User: How does this starting nanobody sit on its target, a response regulator from Brevibacillus?

Target: MVKAILIDDERLALLHLKNMLEQVNLDVEVIGTFTDPLAAMHAVIEQKPDVVFADIYMPGIDGLEMGRQLKATAPEIEIVFVTGDERFVMDAFELQAFDYMMKPLGLGRLQKTMARLKKKAGPGEPNDSTATNSDCKSIHRAL

Starting nanobody: EVQLVESGGGLVQAGGSLRLSCVASGIISSNSWMAWYRQPPGNERDWVATIIKSATGYADSVKGRFTVSRDNAKNTLYLQMNSLEPEDTATYYCWDYNRKIWGQGTLVTVSS

Predicted starting complex, target first:
């Protein structure tokens, strides 16, 4: 079961992403949704999800700075950016984000990201899997 | 090695105010991810407030009553506590997320 925390200052965006994750299924559990990035960062450190889905544009602290702080403090937690702005793909790559996805988010694109997360979470599986079929604009090569 | 030292705790009546300080013995980056926690008697440590650069965040139980701030020139983190309630009684600790160090704590007692 992949445990996820969702962070976006827009409540409707959180609801939409949560609904899409539930449709993709299968072994994902959304353990929290946050519109306040600093409250979210506390929850991430305390609850230790497998993945954080975060928008980049948020008031106070932007998602890239949040990602840098989380990677410095708890590097085992994977970060996926979900944003409407493609300008930050290289910044996300440099901080070793797991993925970078453009809004509006498609179910197929999300399914591929979740399949990669499940393989990484499986401790006994060989590393020679062929499940790395990347759609365009994906940053999963950052691994 | 950096050490964190809290001060400013004491006995205060409900409705009163206190200002806590957390002084670092070494240089702390202005970008450091710092927080206040509190431990009520006989309970676990609870998150109170966080600061990164100038961005701040608060637990719901203290939002609107407490304000966290930082004076980088003095390597000092502050917690201004207003409209104190007996439920705010706790030992208050500062925490550095980046260095993973706690202060020794300062006791706040709010009497009814």
């Amino acid at each position: 079961m992949v445990k996820a925390i969702l962070i976006d200052d827009e409540r409707l965006a959180l609801l939409h992403l949560k609904n899409m994750l539930e449709q993709v299924n299968l072994d994902v559990e959304v353990i929290g949704t946050f519109t306040d990035p600093l409250a979210a960062m506390h929850a991430v450190i305390e609850q230790k999800p497998d993945v954080v889905f975060a928008d980049i544009y948020m008031p106070g602290i932007d998602g890239l700075e949040m990602g840098r702080q989380l990677k410095a403090t708890a590097p085992e937690i994977e970060i996926v950016f979900v944003t409407g702005d493609e300008r930050f793909v290289m910044d996300a790559f440099e901080l070793q984000a797991f993925d970078y996805m453009m809004k509006p988010l498609g179910l197929g694109r999300l399914q591929k990201t979740m399949a990669r997360l499940k393989k990484k979470a499986g401790p006994g599986e060989p590393n020679d899997s062929t499940a790395t079929n990347s759609d365009c604009k994906s940053i999963h090569r950052a691994l | 090695e950096v050490q964190l030292v809290e001060s400013g705790g004491g006995l205060v009546q409900a409705g009163g105010s206190l200002r806590l300080s957390c002084v670092a013995s070494g240089i702390i980056s202005s970008n450091s991810w710092m927080a206040w926690y509190r431990q009520p008697p006989g309970n676990e440590r609870d998150w109170v407030a966080t600061i990164i650069k100038s961005a701040t965040g608060y637990a719901d139980s203290v939002k609107g009553r407490f304000t966290v701030s930082r004076d980088n020139a003095k390597n000092t983190l502050y917690l201004q506590m207003n409209s104190l309630e007996p439920e705010d009684t706790a030992t208050y600790y500062c925490w550095d997320y980046n260095r993973k160090i706690w202060g020794q704590g300062t006791l706040v007692t709010v009497s009814s």

Expert: It lies against a largely helical surface. The structures and outcomes here are all computed, not measured. Numbering is sequential along each chain rather than following an antibody scheme.

W33 in CDR1 rests on target M41, I45, Q69, L70 and T73. In CDR2, T50 and I52 cover target L38, with I52 also reaching target M41, I61 and Q69. Framework residues Y37 and W47 meet target H42, while CDR3 lies by target I45, Q69 and T73.

User: What does Y97L+K100T do in CDR3?

Expert: Predicted affinity is much lower. In the starting design, our baseline, Y97 leans on target I45 and K100 hydrogen-bonds to the backbone of target T73. The mutant has no reliable pose. Losing the aromatic ring or the long lysine could be responsible, but the changes come together.

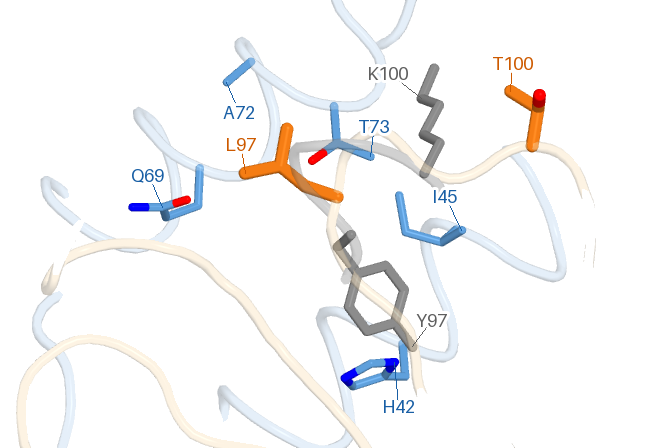
Y97L+K100T near target H42, I45, Q69, A72 and T73, with old side chains gray, new ones orange and target residues blue. In every panel, a dashed line is a polar contact in that particular model; the discussion ignores those that don't recur across predictions.

User: What about N31D in CDR1?

Expert: It lowers predicted affinity and leaves the pose uncertain. N31 hydrogen-bonds to target Q69 through its backbone, which aspartate could also do, so that contact does not explain the drop.

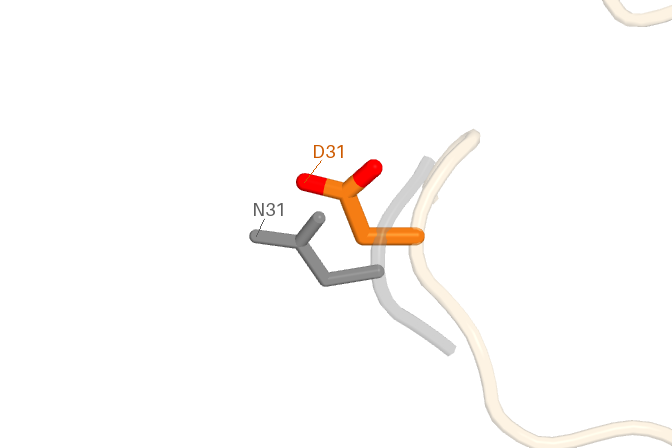
N31D, with no target residue close enough to be drawn.

User: And T56L in CDR2?

Expert: Predicted affinity falls. T56 only grazes target L38. Leucine might seem a natural partner for another leucine, but no dependable pose emerges, and the cause is unclear.

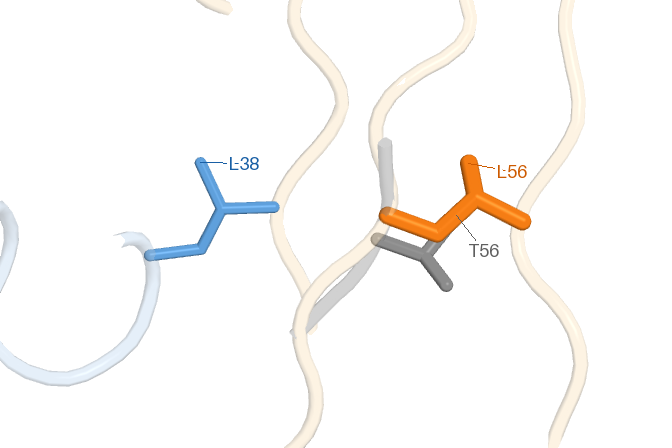
T56L beside target L38.

User: How does T56Y+K100D fare?

Expert: It has far lower predicted affinity, and its placement is unresolved. Tyrosine adds bulk near target L38, while aspartate reverses the charge of the lysine that bonds to target T73's backbone. Either could hurt. The baseline is still the starting design.

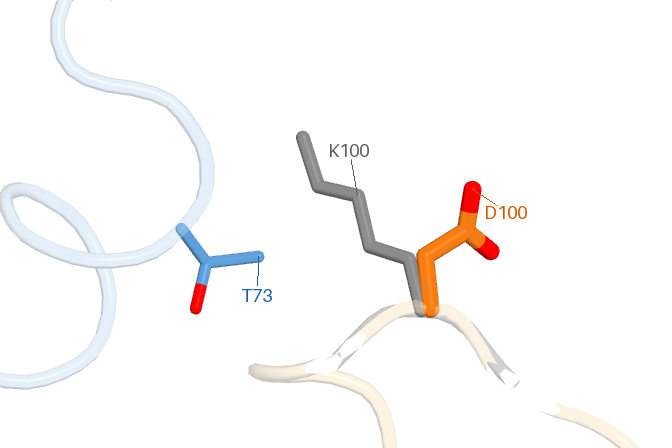
K100D beside target T73, with the mutant laid onto the earlier design's pose.

User: What happens with K53Y+A55K in CDR2?

Expert: Predicted affinity drops sharply. In the baseline, K53 lies against target E65 and A55 against target G60. The mutant removes a positive charge beside a glutamate and puts a long side chain where a tiny one fits. Without a trustworthy pose, neither explanation can be confirmed.

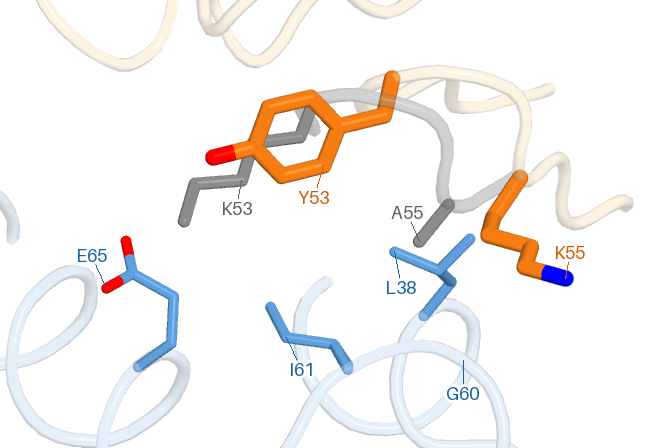
K53Y+A55K near target L38, G60, I61 and E65.

User: What about N98T in CDR3?

Expert: Predicted affinity is about the same. N98 hydrogen-bonds to target Q69, whereas the shorter threonine just brushes it. That bond seems dispensable here, and the baseline stays.

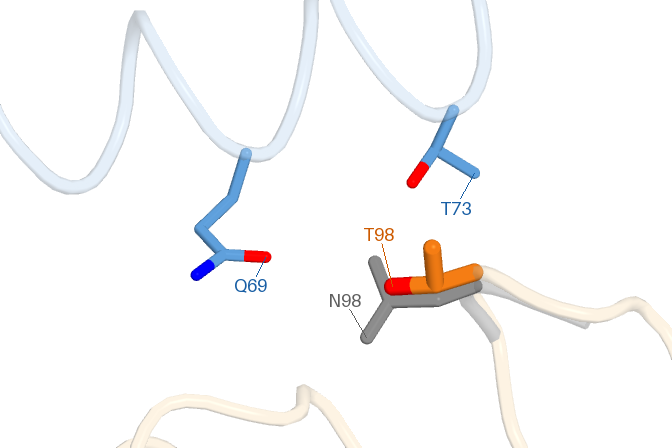
N98T near target Q69 and T73.

User: And N31R?

Expert: It leaves predicted affinity essentially unchanged. Arginine keeps the backbone hydrogen bond to target Q69 and adds a salt bridge with target E65. Exposed salt bridges often yield little, because both charges already interact well with water, and that may apply here. The change is not kept.

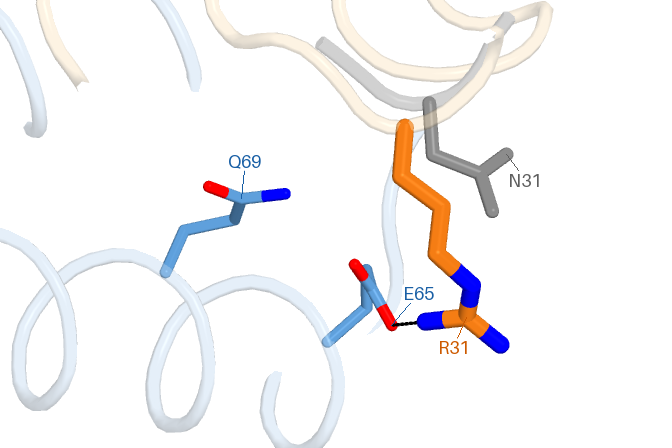
N31R near target E65 and Q69.

User: What if it is combined with a CDR2 change, as N31R+I52L?

Expert: Again, predicted affinity hardly moves. R31 keeps the backbone bond but makes no salt bridge. L52 retains isoleucine's contacts with target M41, I61 and Q69 while giving up target L38, and binder A55 gains target I61. Reshaping position 52 at the same size seems merely to redistribute the packing.

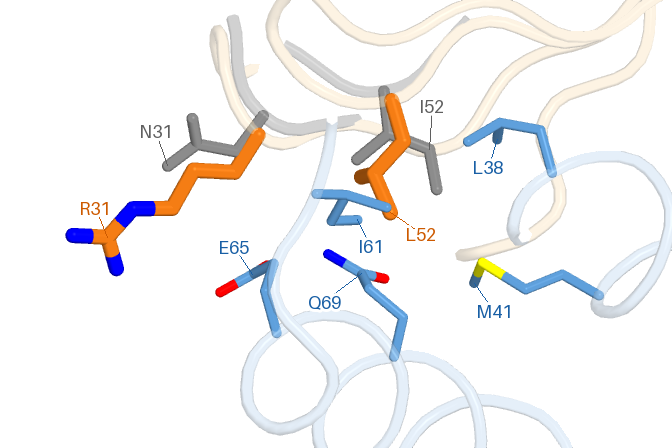
N31R+I52L near target L38, M41, I61, E65 and Q69.

User: What does I52A do?

Expert: Predicted affinity is higher. Alanine gives up isoleucine's packing and only skims target L38, I61 and E65, but the binder's W33 shifts. It leaves target I45 and L70, settles against target L38 and I61, and hydrogen-bonds to target E65. Binder N31 loses its backbone bond to target Q69.

The likely explanation is that alanine makes room for tryptophan, whose broad ring can cover the hydrophobic patch while its NH serves a polar partner. This mutant becomes the baseline.

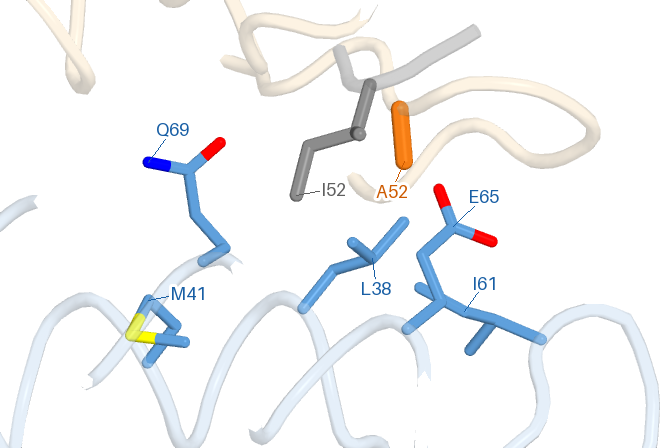
I52A near target L38, M41, I61, E65 and Q69.

User: How about S32N in CDR1?

Expert: There is no appreciable change in predicted affinity. Serine makes glancing contact with target Q69, and asparagine has no stable partner on the target. Binder W33 also loses a backbone hydrogen bond to target Q69, apparently at little cost. The baseline keeps S32.

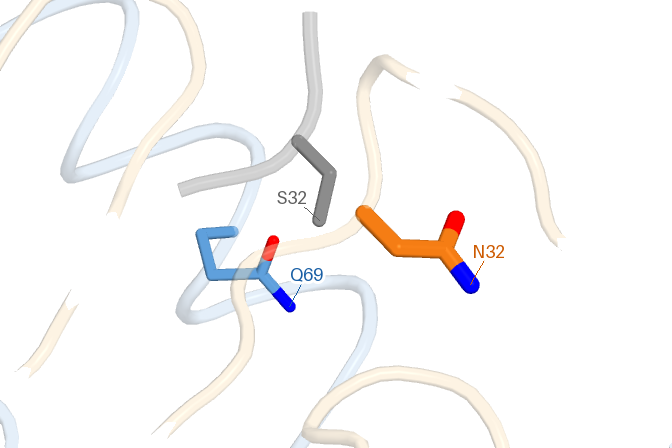
S32N beside target Q69.

User: And W33E+A55T?

Expert: Predicted affinity is far lower, with no credible pose. In the baseline, W33 lies against target L38, M41, I61, E65, M66 and Q69. Glutamate would bring a negative charge to a largely oily patch beside target E65. That is the likelier culprit, though A55T also adds bulk by target G60 and is not tested separately.

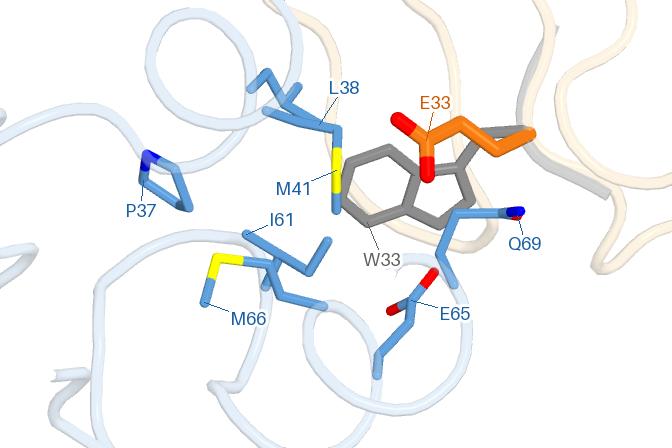
W33E near target P37, L38, M41, I61, E65, M66 and Q69, with the mutant laid onto the earlier design's pose.

User: What comes of S54D in CDR2?

Expert: Predicted affinity stays roughly level. Serine hydrogen-bonds to the backbone of target G60, whereas aspartate holds no lasting contact. Binder K53 trades a backbone bond to target E65 for a salt bridge, and W33 loses its backbone bond to target Q69. Gains and losses may cancel, and S54 stays.

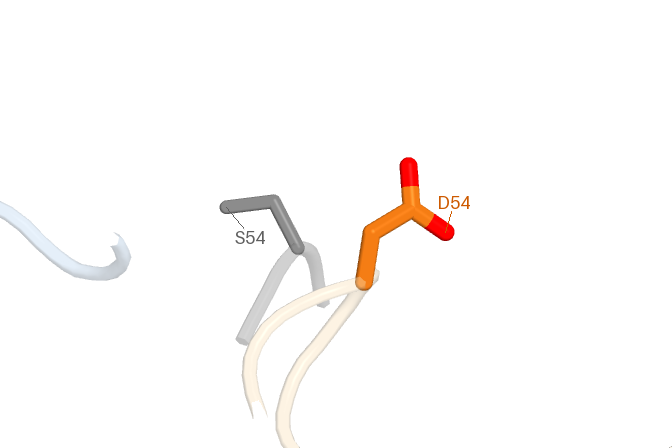
S54D, with the old binder laid onto the new pose and no target residue close enough to be drawn.

User: What about Y97T+N98S in CDR3?

Expert: The pair brings much lower predicted affinity and no well-defined pose. Baseline Y97 rests on target M41 and Q69, with its backbone bonded to target T73, while N98 hydrogen-bonds to target Q69. Since position 98 tolerates threonine, I suspect the lost aromatic ring, but these changes are not isolated.

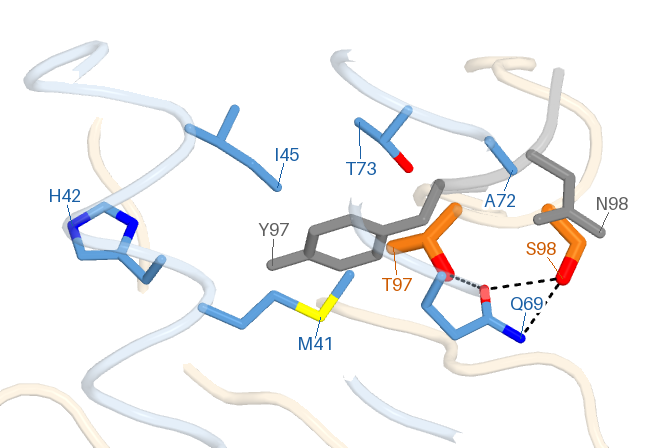
Y97T+N98S near target M41, H42, I45, Q69, A72 and T73.

User: How does G57S+N98T, spanning CDR2 and CDR3, compare?

Expert: It raises predicted affinity. Glycine hardly reaches target L38, but serine nestles against it and offers a hydroxyl for a hydrogen bond to target D36. T98 preserves the bond to target Q69, while binder W47 loses contact with target L38.

The new contacts suggest serine contributes, though it is never tested alone, and N98T alone is tested only on the starting design. Both changes join I52A in the baseline.

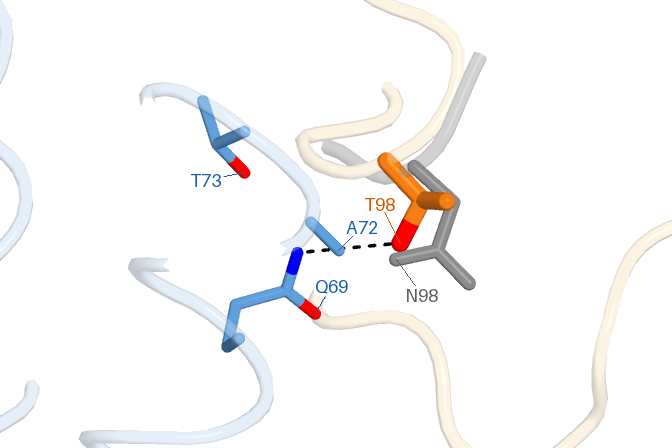
N98T near target Q69, A72 and T73.

User: What does A52L do to that baseline?

Expert: Predicted affinity goes down. Alanine now sits against target L38, while leucine occupies target M41, I61 and Q69. The binder's W33 comes off target P37, L38 and I61 and returns to target I45 and L70, and N31 regains its backbone bond to target Q69.

This largely restores the starting arrangement, supporting the idea that either leucine or isoleucine at 52 keeps tryptophan from its better seat. A52 stays.

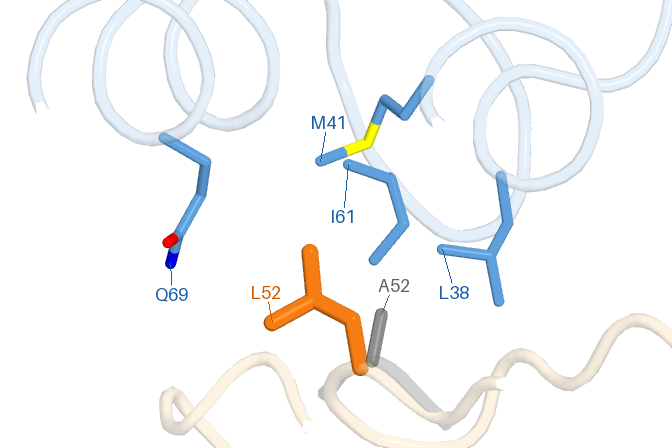
A52L near target L38, M41, I61 and Q69, with the old binder laid onto the new pose.

User: And S32G+S57T?

Expert: The result is a steep fall in predicted affinity, with the pose in doubt. S32 has little contact beyond a brush with target Q69, but glycine could loosen the loop beside binder W33. Threonine retains S57's hydroxyl, yet its extra methyl might crowd target D36 and L38. The effects cannot be separated, and neither change is kept.

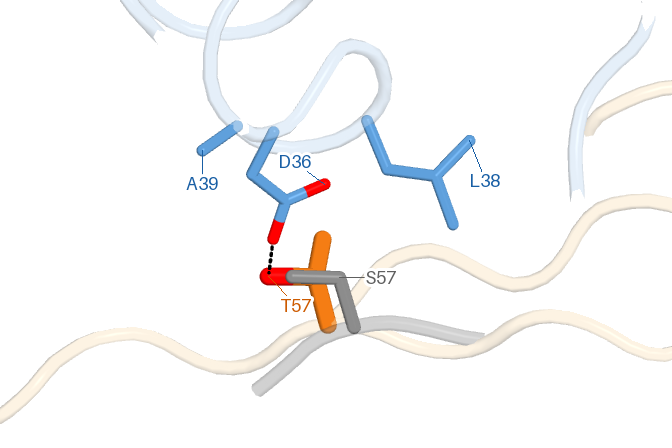
S57T near target D36, L38 and A39.

User: What does N31D do on the current baseline?

Expert: Here predicted affinity is higher, and the change is kept. N31 now only grazes target Q69, and D31 only grazes target E65 and Q69. The gains lie elsewhere: binder A52 and A55 close onto target I61, and K53 forms a salt bridge with target E65.

The effect appears indirect, and the contacts do not show how it arises. The same change lowers predicted affinity in the starting design, so its value depends on the surrounding residues.

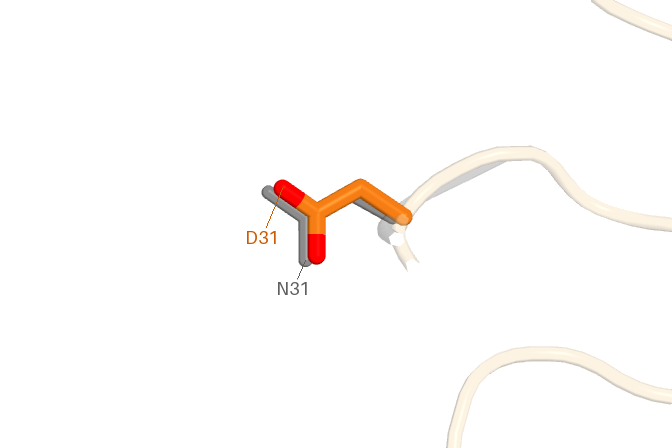
N31D, with no target residue near enough to be drawn.

User: Which design comes out best overall?

Expert: The one carrying N31D+I52A+G57S+N98T. Its predicted affinity is far higher than the starting design's, and its interface is modelled with confidence.

Final nanobody: EVQLVESGGGLVQAGGSLRLSCVASGIISSDSWMAWYRQPPGNERDWVATIAKSATSYADSVKGRFTVSRDNAKNTLYLQMNSLEPEDTATYYCWDYTRKIWGQGTLVTVSS

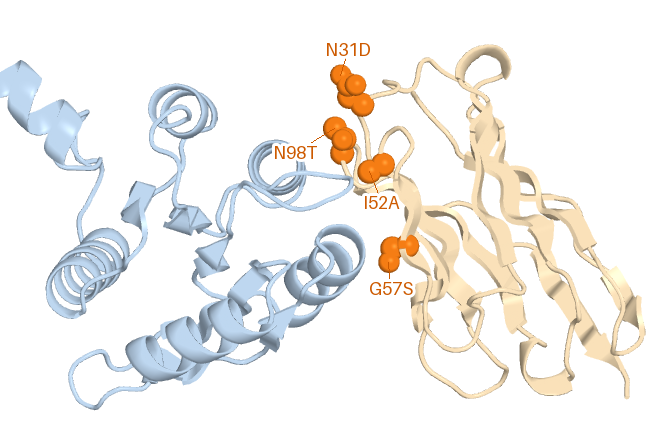
The whole final complex, with the target pale blue, the binder pale orange and side chains that differ from the start as orange spheres.

User: So what does this target want from a binder?

Expert: The predictions favor a large aromatic side chain on the hydrophobic patch formed by target P37, L38, M41, I61 and M66. Binder W33 fills that role and hydrogen-bonds to target E65 and Q69. A small residue at binder position 52 appears to give it room, the best-supported lesson here.

Around that core, the favored design has compact binder residues T50, A55 and S57 against target L38, with S57's hydroxyl reaching target D36 and K53's positive charge meeting target E65. Its aromatic Y97 covers target M41, I45 and Q69, polar T98 bonds to target Q69, and K100 bonds to target T73's backbone. Framework Y37 and W47 hold target H42, though neither is varied. Aspartate at binder position 31 is favored only alongside the other retained changes.

The predictions argue against leucine or isoleucine at binder position 52, and against leucine at 56. Replacing binder W33, K53, Y97 or K100 also looks risky, although that evidence comes from paired changes. An extra salt bridge alone need not raise predicted affinity, whereas making room for a well-placed aromatic ring can.